# Side-chain swaps in a nanobody against an MpsC domain protein

How can a binder cover a surface that mixes oily side chains with charged ones? The site considered here, on the Na+-translocating membrane potential-generating system MpsC domain-containing protein of Acetobacterium, spans a helical stretch bearing tyrosines and strands bearing leucines and a tryptophan, with acids and bases scattered through both. Burying nonpolar surface generally helps binding, but each polar group stripped of water needs a new partner.

Target sequence: MFTSDEKKRLLKTIADLLKEYRGAGPKSHYIKYCEQEIHIVVSGTLSPVEKYLVQTFGQEYIDAVYKFYYLTVEQAIQKMDQVFDGKHQMKLLEWEPDFLNDRVVYRIKHK

Starting nanobody (VHH) sequence: EVQLVESGGGVVQPGGSLRLSCVASRIGYVLLLAAWYRQTPGNQRDWLATINIGGDAEYADSVKGRFTVSRDNAKNTVYLQMNSLRPEDTALYYCRDGLLQYWGQGTLVTVSS

A model of the two together, with the target as the first chain:
Amino acid sequence: MFTSDEKKRLLKTIADLLKEYRGAGPKSHYIKYCEQEIHIVVSGTLSPVEKYLVQTFGQEYIDAVYKFYYLTVEQAIQKMDQVFDGKHQMKLLEWEPDFLNDRVVYRIKHK
Amino acid sequence: EVQLVESGGGVVQPGGSLRLSCVASRIGYVLLLAAWYRQTPGNQRDWLATINIGGDAEYADSVKGRFTVSRDNAKNTVYLQMNSLRPEDTALYYCRDGLLQYWGQGTLVTVSS
Repeated sequence: MFTSDEKKRLLKTIADLLKEYRGAGPKSHYIKYCEQEIHIVVSGTLSPVEKYLVQTFGQEYIDAVYKFYYLTVEQAIQKMDQVFDGKHQMKLLEWEPDFLNDRVVYRIKHK
Repeated sequence: EVQLVESGGGVVQPGGSLRLSCVASRIGYVLLLAAWYRQTPGNQRDWLATINIGGDAEYADSVKGRFTVSRDNAKNTVYLQMNSLRPEDTALYYCRDGLLQYWGQGTLVTVSS
């Protein structure tokens, strides 16, 4: 279970990591806290170039680029977990991109 | 286009075991993060397990200790070993790419006397 202070720290950490790995922050992000999972919802992450590439090349671009982003997401989750000294044992279960709405949901298991 | 193909389903008695397999149809396609789900008629798909490329696995509480997810990267295949099967495990079992929304067609597991 996350305390109020931990929730504030997590929101800040996610924003910082997205800026670090993506080069810019998202339009918005928020966290849904569930019993054994958190759902990190991030919107407005595609740059104008990425939007063009998705429109032009479709799923082939998505398949190639998002697999690369997976490696950075794993590193980001490790850094998030380190902010809490491994207390929550956060692990990526899956993510669900919604390219029509420029949104991604990350499902993360915690303790 | 990628198609995930599950296999290994069938009819088994309570207490029995089954091993499901999931393979991608496209040569060279790698499942960096793979998940298993199951579904009974009229219900949403239930998450069971997730495994990453390095072999780290997470399980739903309902199957922990009875089910084991594993992978053979040389064969680009993900497995679900199901032990101590119960009638309530009867369902259509799906493999999913956990990063891209590709699903298989499912393989039916029936646990009955």

All structures and binding outcomes here come from computation, not from measurement. Residues are numbered sequentially along each chain, not by an antibody scheme. Each variant is made from and compared with the reference, meaning the best design so far. The first reference is the starting nanobody, which has no reliably modelled position on the target.

1. The binder's Gly98 to Thr, in CDR3, is computed to be unfavorable. Threonine adds a hydroxyl and a methyl group and restricts a flexible backbone. Neither design can be placed reliably on the target, so contacts cannot explain the result, and the swap is dropped.

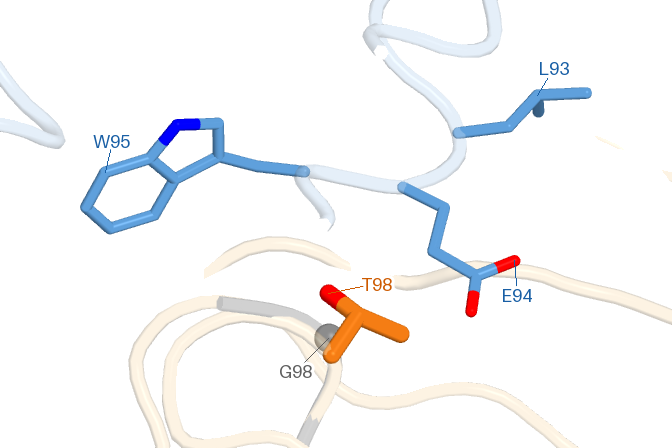
Gly98 to Thr near target Leu93, Glu94 and Trp95, with the old residue in gray, the new one in orange and target residues in blue. Only one of the repeated predictions is pictured each time, with dashes for its possible hydrogen bonds; a bond that most other predictions lack is treated as absent in the text.

2. Swapping Thr50 to Tyr in CDR2 gives a variant predicted to bind more weakly. A large aromatic ring replaces a small polar side chain, but with the binding mode uncertain before and after, the cause is unknown. Thr50 stays.

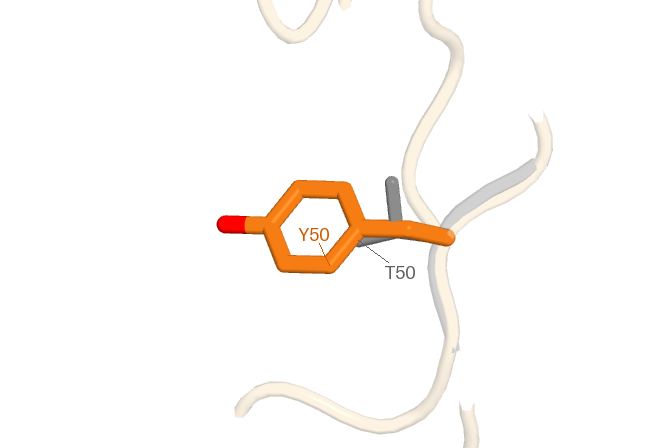
Thr50 to Tyr, with the old binder laid onto the new pose and no target residue close enough to draw.

3. Leu33 to Asn and Ala35 to Lys, both in CDR1, are together computed to be unfavorable. They trade nonpolar side chains for an amide and a positive charge, both costlier to bury. No dependable model shows whether that matters here, and neither swap is kept.

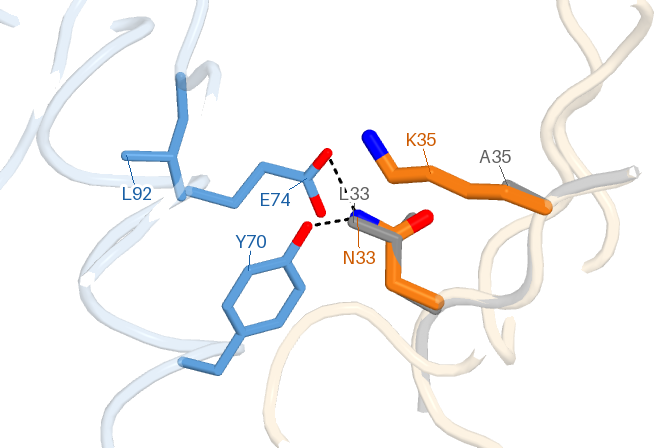
Leu33 to Asn and Ala35 to Lys near target Tyr70, Glu74 and Leu92, with the old binder laid onto the new pose.

4. With Leu33 to Tyr alone, the nanobody is predicted to bind more weakly. Its placement remains unsettled, so the ring has no identifiable partner or obstacle. The reference keeps its aliphatic Leu33.

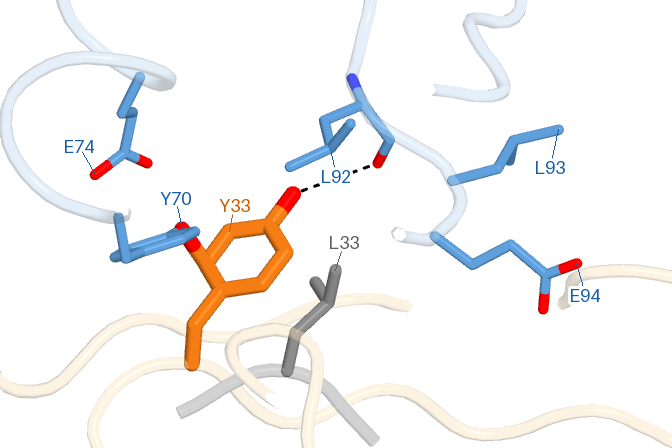
Leu33 to Tyr, shown with target Tyr70, Glu74, Leu92, Leu93 and Glu94.

5. Leu100 to Phe, in CDR3, is computed to be unfavorable. The side chain stays hydrophobic but becomes larger and flatter. Again there are no trustworthy contacts to compare, and the starting design remains the reference.

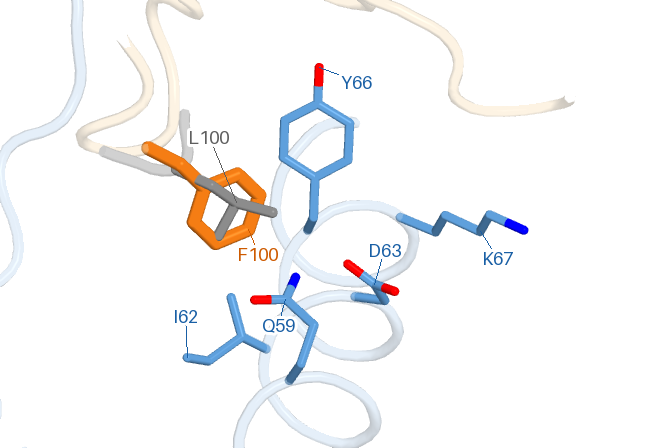
Leu100 to Phe beside target Gln59, Ile62, Asp63, Tyr66 and Lys67.

6. Swapping Leu99 to Gly in CDR3 gives a variant predicted to bind more tightly. A well-defined complex now appears, in which Gly99 lightly brushes the target's Tyr66, Trp95 and Pro97. Glycine has no side chain and allows unusual backbone angles, so it may let the loop settle close to these rings where leucine could not. This variant becomes the reference.

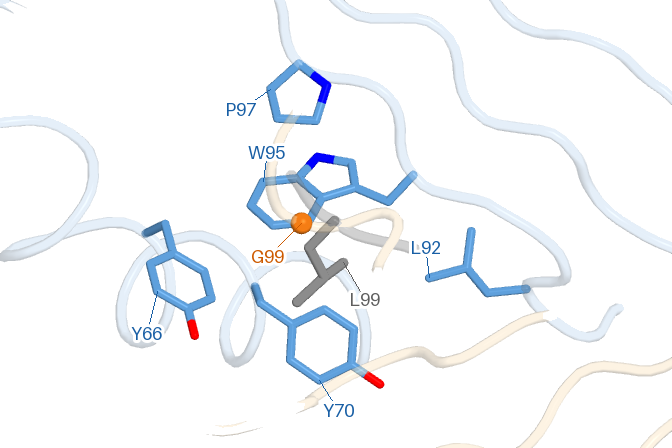
Leu99 to Gly among target Tyr66, Tyr70, Leu92, Trp95 and Pro97.

7. Gly99 to Asp is computed to be strongly unfavorable. Glycine lies against the target's Tyr66, Trp95 and Pro97, whereas with aspartate the complex is no longer reliably defined. A carboxylate among those largely nonpolar rings would probably lose water with little compensation. Gly99 is retained.

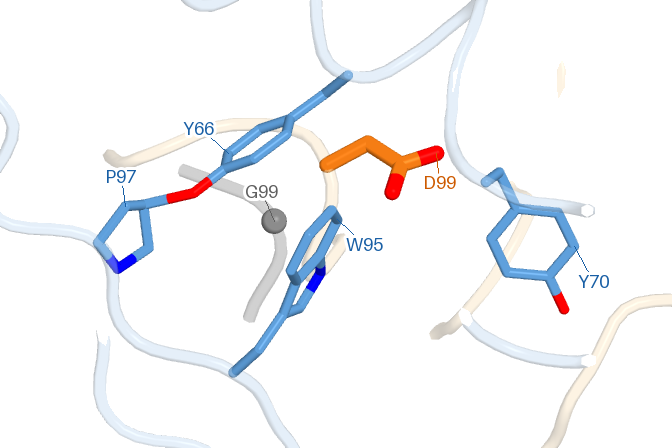
Gly99 to Asp, shown with target Tyr66, Tyr70, Trp95 and Pro97.

8. With Gly98 to Asp, the nanobody is predicted to bind much more weakly. Gly98 makes glancing contact with the target's Trp95, Glu96 and Pro97, and the variant has no settled binding mode. Repulsion is a plausible cause, since this target strand already carries Glu94 and Glu96. The swap is discarded.

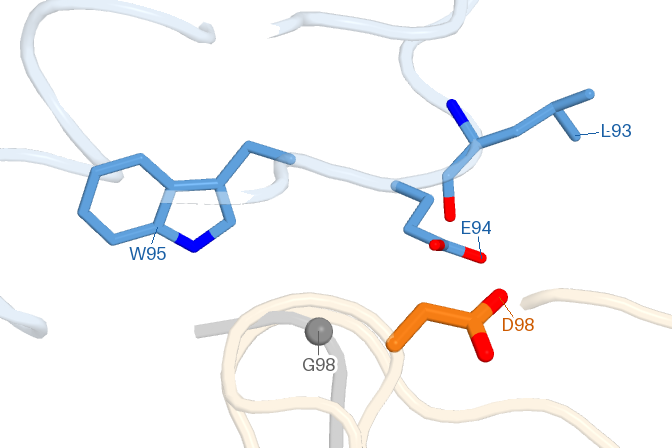
Gly98 to Asp next to target Leu93, Glu94 and Trp95.

9. Gln101 to Arg, in CDR3, leaves predicted binding essentially unchanged. Glutamine hydrogen-bonds to the backbone of target Pro97, while arginine instead forms a salt bridge with target Asp98. A close approach of like charges, binder Lys64 and target Lys109, also disappears. The gains and losses apparently cancel, and the reference stands.

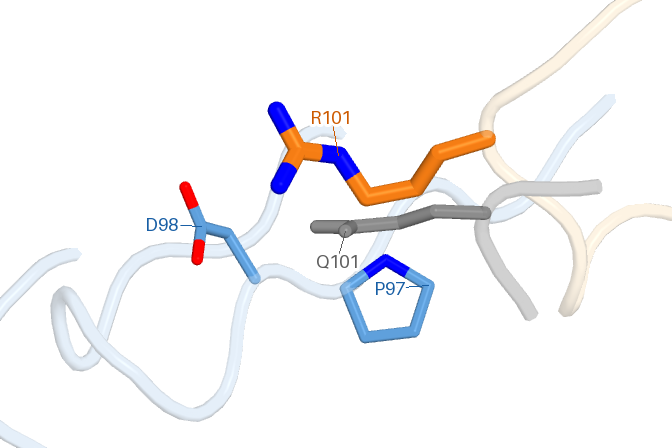
Gln101 to Arg beside target Pro97 and Asp98.

10. Ile53 to Thr, in CDR2, is computed to be about neutral. Isoleucine only grazes target Tyr70, whereas threonine rests against target Glu74 and hydrogen-bonds to it through both side chain and backbone. These bonds may do no more than repay the cost of taking water from the glutamate. The reference is unchanged.

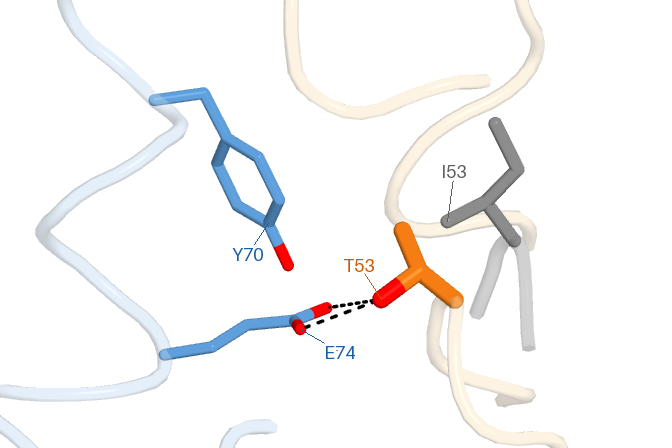
Ile53 to Thr, shown with target Tyr70 and Glu74.

11. A variant combining Gly54 to Asn in CDR2 with Gly99 to Thr and Leu100 to Arg in CDR3 is predicted to bind more weakly. Position 54 has no lasting target contact in either form. Thr99 presses against target Tyr70 and Trp95, and binder Gly98 gains a backbone hydrogen bond with that tryptophan. Arg100 lies against target Tyr66, as leucine does, and pairs with target Asp63, but binder Arg26 loses its own salt bridge to that acid. The new ion pair may therefore just replace the old one. No single swap can be blamed, and none is kept.

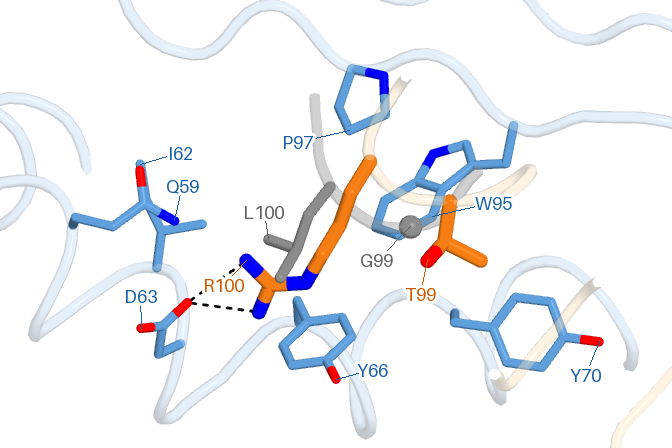
Gly99 to Thr and Leu100 to Arg, with target residues including Asp63, Tyr66, Tyr70 and Trp95.

12. A variant combining Ile53 to Thr, Gly98 to Thr and Gln101 to Arg is predicted to bind much more tightly. Thr53 again hydrogen-bonds to target Glu74. Where glycine only skims the strand, Thr98 sits against target Glu94 and hydrogen-bonds to the backbone of target Trp95. Arg101 gives up glutamine's bond to target Pro97 and lies against target Asp98. Elsewhere, binder Tyr37 and Asn52 gain contact with target Glu94 and Glu74 respectively, while binder Arg26 loses its salt bridge to target Asp63.

None of these swaps helps when tried singly, so they may reinforce one another. However, Thr98 was tried alone only beside Leu99, and it may simply need glycine as its neighbor. The variants do not separate these explanations. All three swaps enter the new reference.

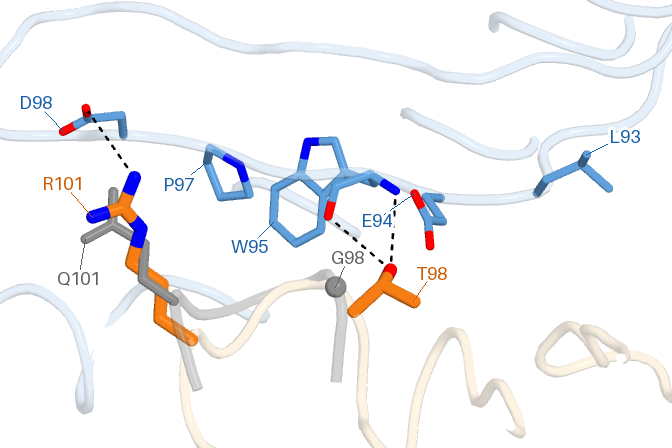
Gly98 to Thr and Gln101 to Arg along target Leu93, Glu94, Trp95, Pro97 and Asp98.

13. Leu31 to Ile in CDR1 and Leu100 to Val in CDR3 are jointly computed to be strongly unfavorable. Position 31 has no persistent target contact either way, but the shorter Val100 loses leucine's contact with target Tyr66. Binder Arg96 also loses its salt bridge to target Glu94, and target Glu74 loses its contact with binder Asn52 and its bond to the backbone of binder Thr53. New contacts from binder Arg26, Val30 and Thr98 to target Asp63, Tyr66 and Trp95, respectively, do not compensate. Lost reach at position 100 is a likely contributor, though it is not isolated. Both leucines stay.

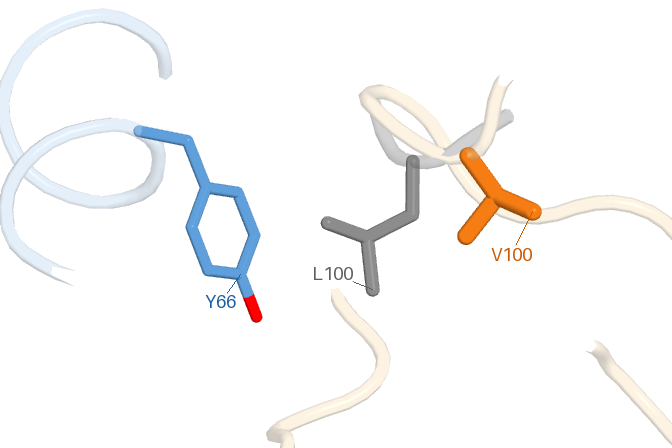
Leu100 to Val beside target Tyr66.

14. With Leu32 to Phe in CDR1, Thr50 to Ile in CDR2 and Tyr102 to Glu in CDR3, the nanobody is predicted to bind much more weakly. In the reference, Leu32 nestles among target Tyr66, Lys67 and Tyr70, Thr50 touches target Leu93 and hydrogen-bonds to its backbone, and Tyr102 hydrogen-bonds to target Asp63. The variant cannot be placed with any certainty. Phenylalanine may crowd the helix, isoleucine lacks the bonding hydroxyl, and glutamate would face another acid. Any of these could be responsible, and all are dropped.

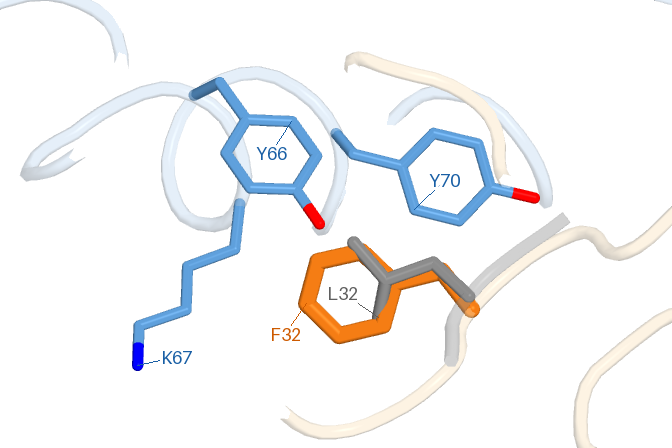
Leu32 to Phe near target Tyr66, Lys67 and Tyr70, with the variant laid onto the earlier design's pose.

15. Tyr29 to Ser in CDR1 and Asn52 to Thr in CDR2 are together computed to be favorable. Tyr29 leans on and hydrogen-bonds to target Tyr66, while Ser29 has no consistent partner. Thr52 contacts target Glu74, as asparagine does. Meanwhile, binder Leu33 gains packing against target Trp95, and binder Tyr102 against target Asp63. The swapped residues' own contacts do not explain the gain, which may come from a subtle reseating of the loops. Both swaps pass into the reference.

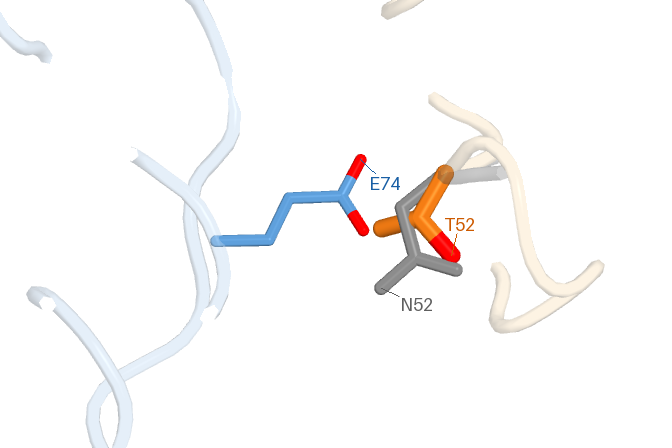
Asn52 to Thr next to target Glu74.

16. Leu32 to Tyr in CDR1, with Arg96 to Pro and Thr98 to Asp in CDR3, gives a variant predicted to bind much more weakly. In the reference, Leu32 fits against the target helix, Arg96 forms salt bridges with target Glu94 and Glu96, and Thr98 bonds to the backbone of target Trp95. No dependable complex survives the swaps. Removing a positive charge and adding a negative one beside an acidic strand probably hurts, though proline's rigidity and tyrosine's bulk may also contribute. The reference is retained.

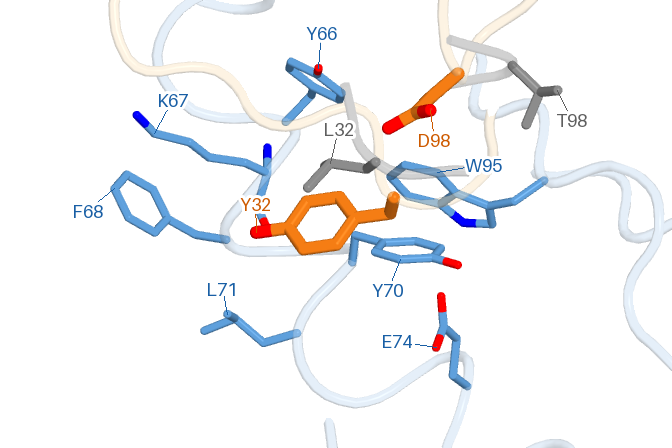
Thr98 to Asp and Leu32 to Tyr, with target residues including Tyr66, Lys67, Tyr70 and Trp95, and the variant laid onto the earlier design's pose.

The best design overall is variant 15, which carries Tyr29 to Ser, Asn52 to Thr, Ile53 to Thr, Gly98 to Thr, Leu99 to Gly and Gln101 to Arg. It is predicted to bind much more tightly than the starting nanobody, with a confidently modelled interface.

Final sequence: EVQLVESGGGVVQPGGSLRLSCVASRIGSVLLLAAWYRQTPGNQRDWLATITTGGDAEYADSVKGRFTVSRDNAKNTVYLQMNSLRPEDTALYYCRDTGLRYWGQGTLVTVSS

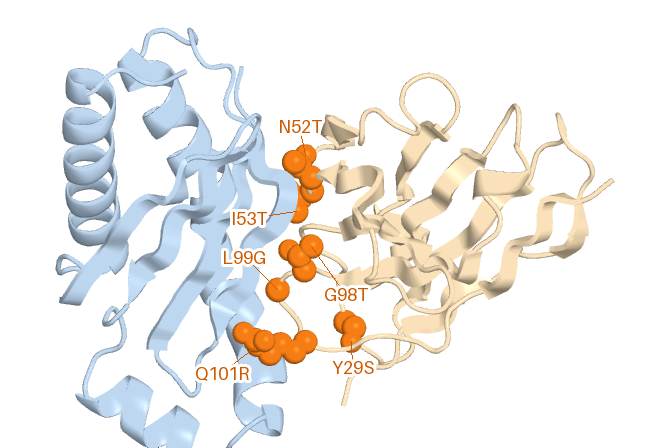
The whole final complex, with the target in pale blue, the binder in pale orange and side chains that differ from the start as orange spheres.

Against this target, the predictions favor a CDR3 that lies close along the strand around the target's Trp95. Glycine at binder position 99 is the only swap favorable by itself, and in the final model both it and Thr98 hydrogen-bond to that tryptophan's backbone. The target's acids are met by positive charges or hydroxyls: binder Arg96 pairs with Glu94 and Glu96, and binder Arg101 with Asp98, while binder Tyr37, Thr53 and Tyr102 bond to Glu94, Glu74 and Asp63 respectively. Binder Glu58 pairs with target Lys109, although binder Lys64 remains near that like charge.

For the nonpolar surface, the predictions favor keeping leucines at binder positions 32, 33 and 100, which between them cover target Tyr66, Tyr70 and Trp95. They also favor the small hydroxyl-bearing Thr50, which joins binder Trp47 against target Leu93. They disfavor aspartate at binder position 98 or 99 and leucine at 99. Aromatic replacements at 32, 33, 50 and 100, valine at 100 and glutamate at 102 also appear best avoided, though that evidence comes from combined swaps or from designs without a defined binding mode.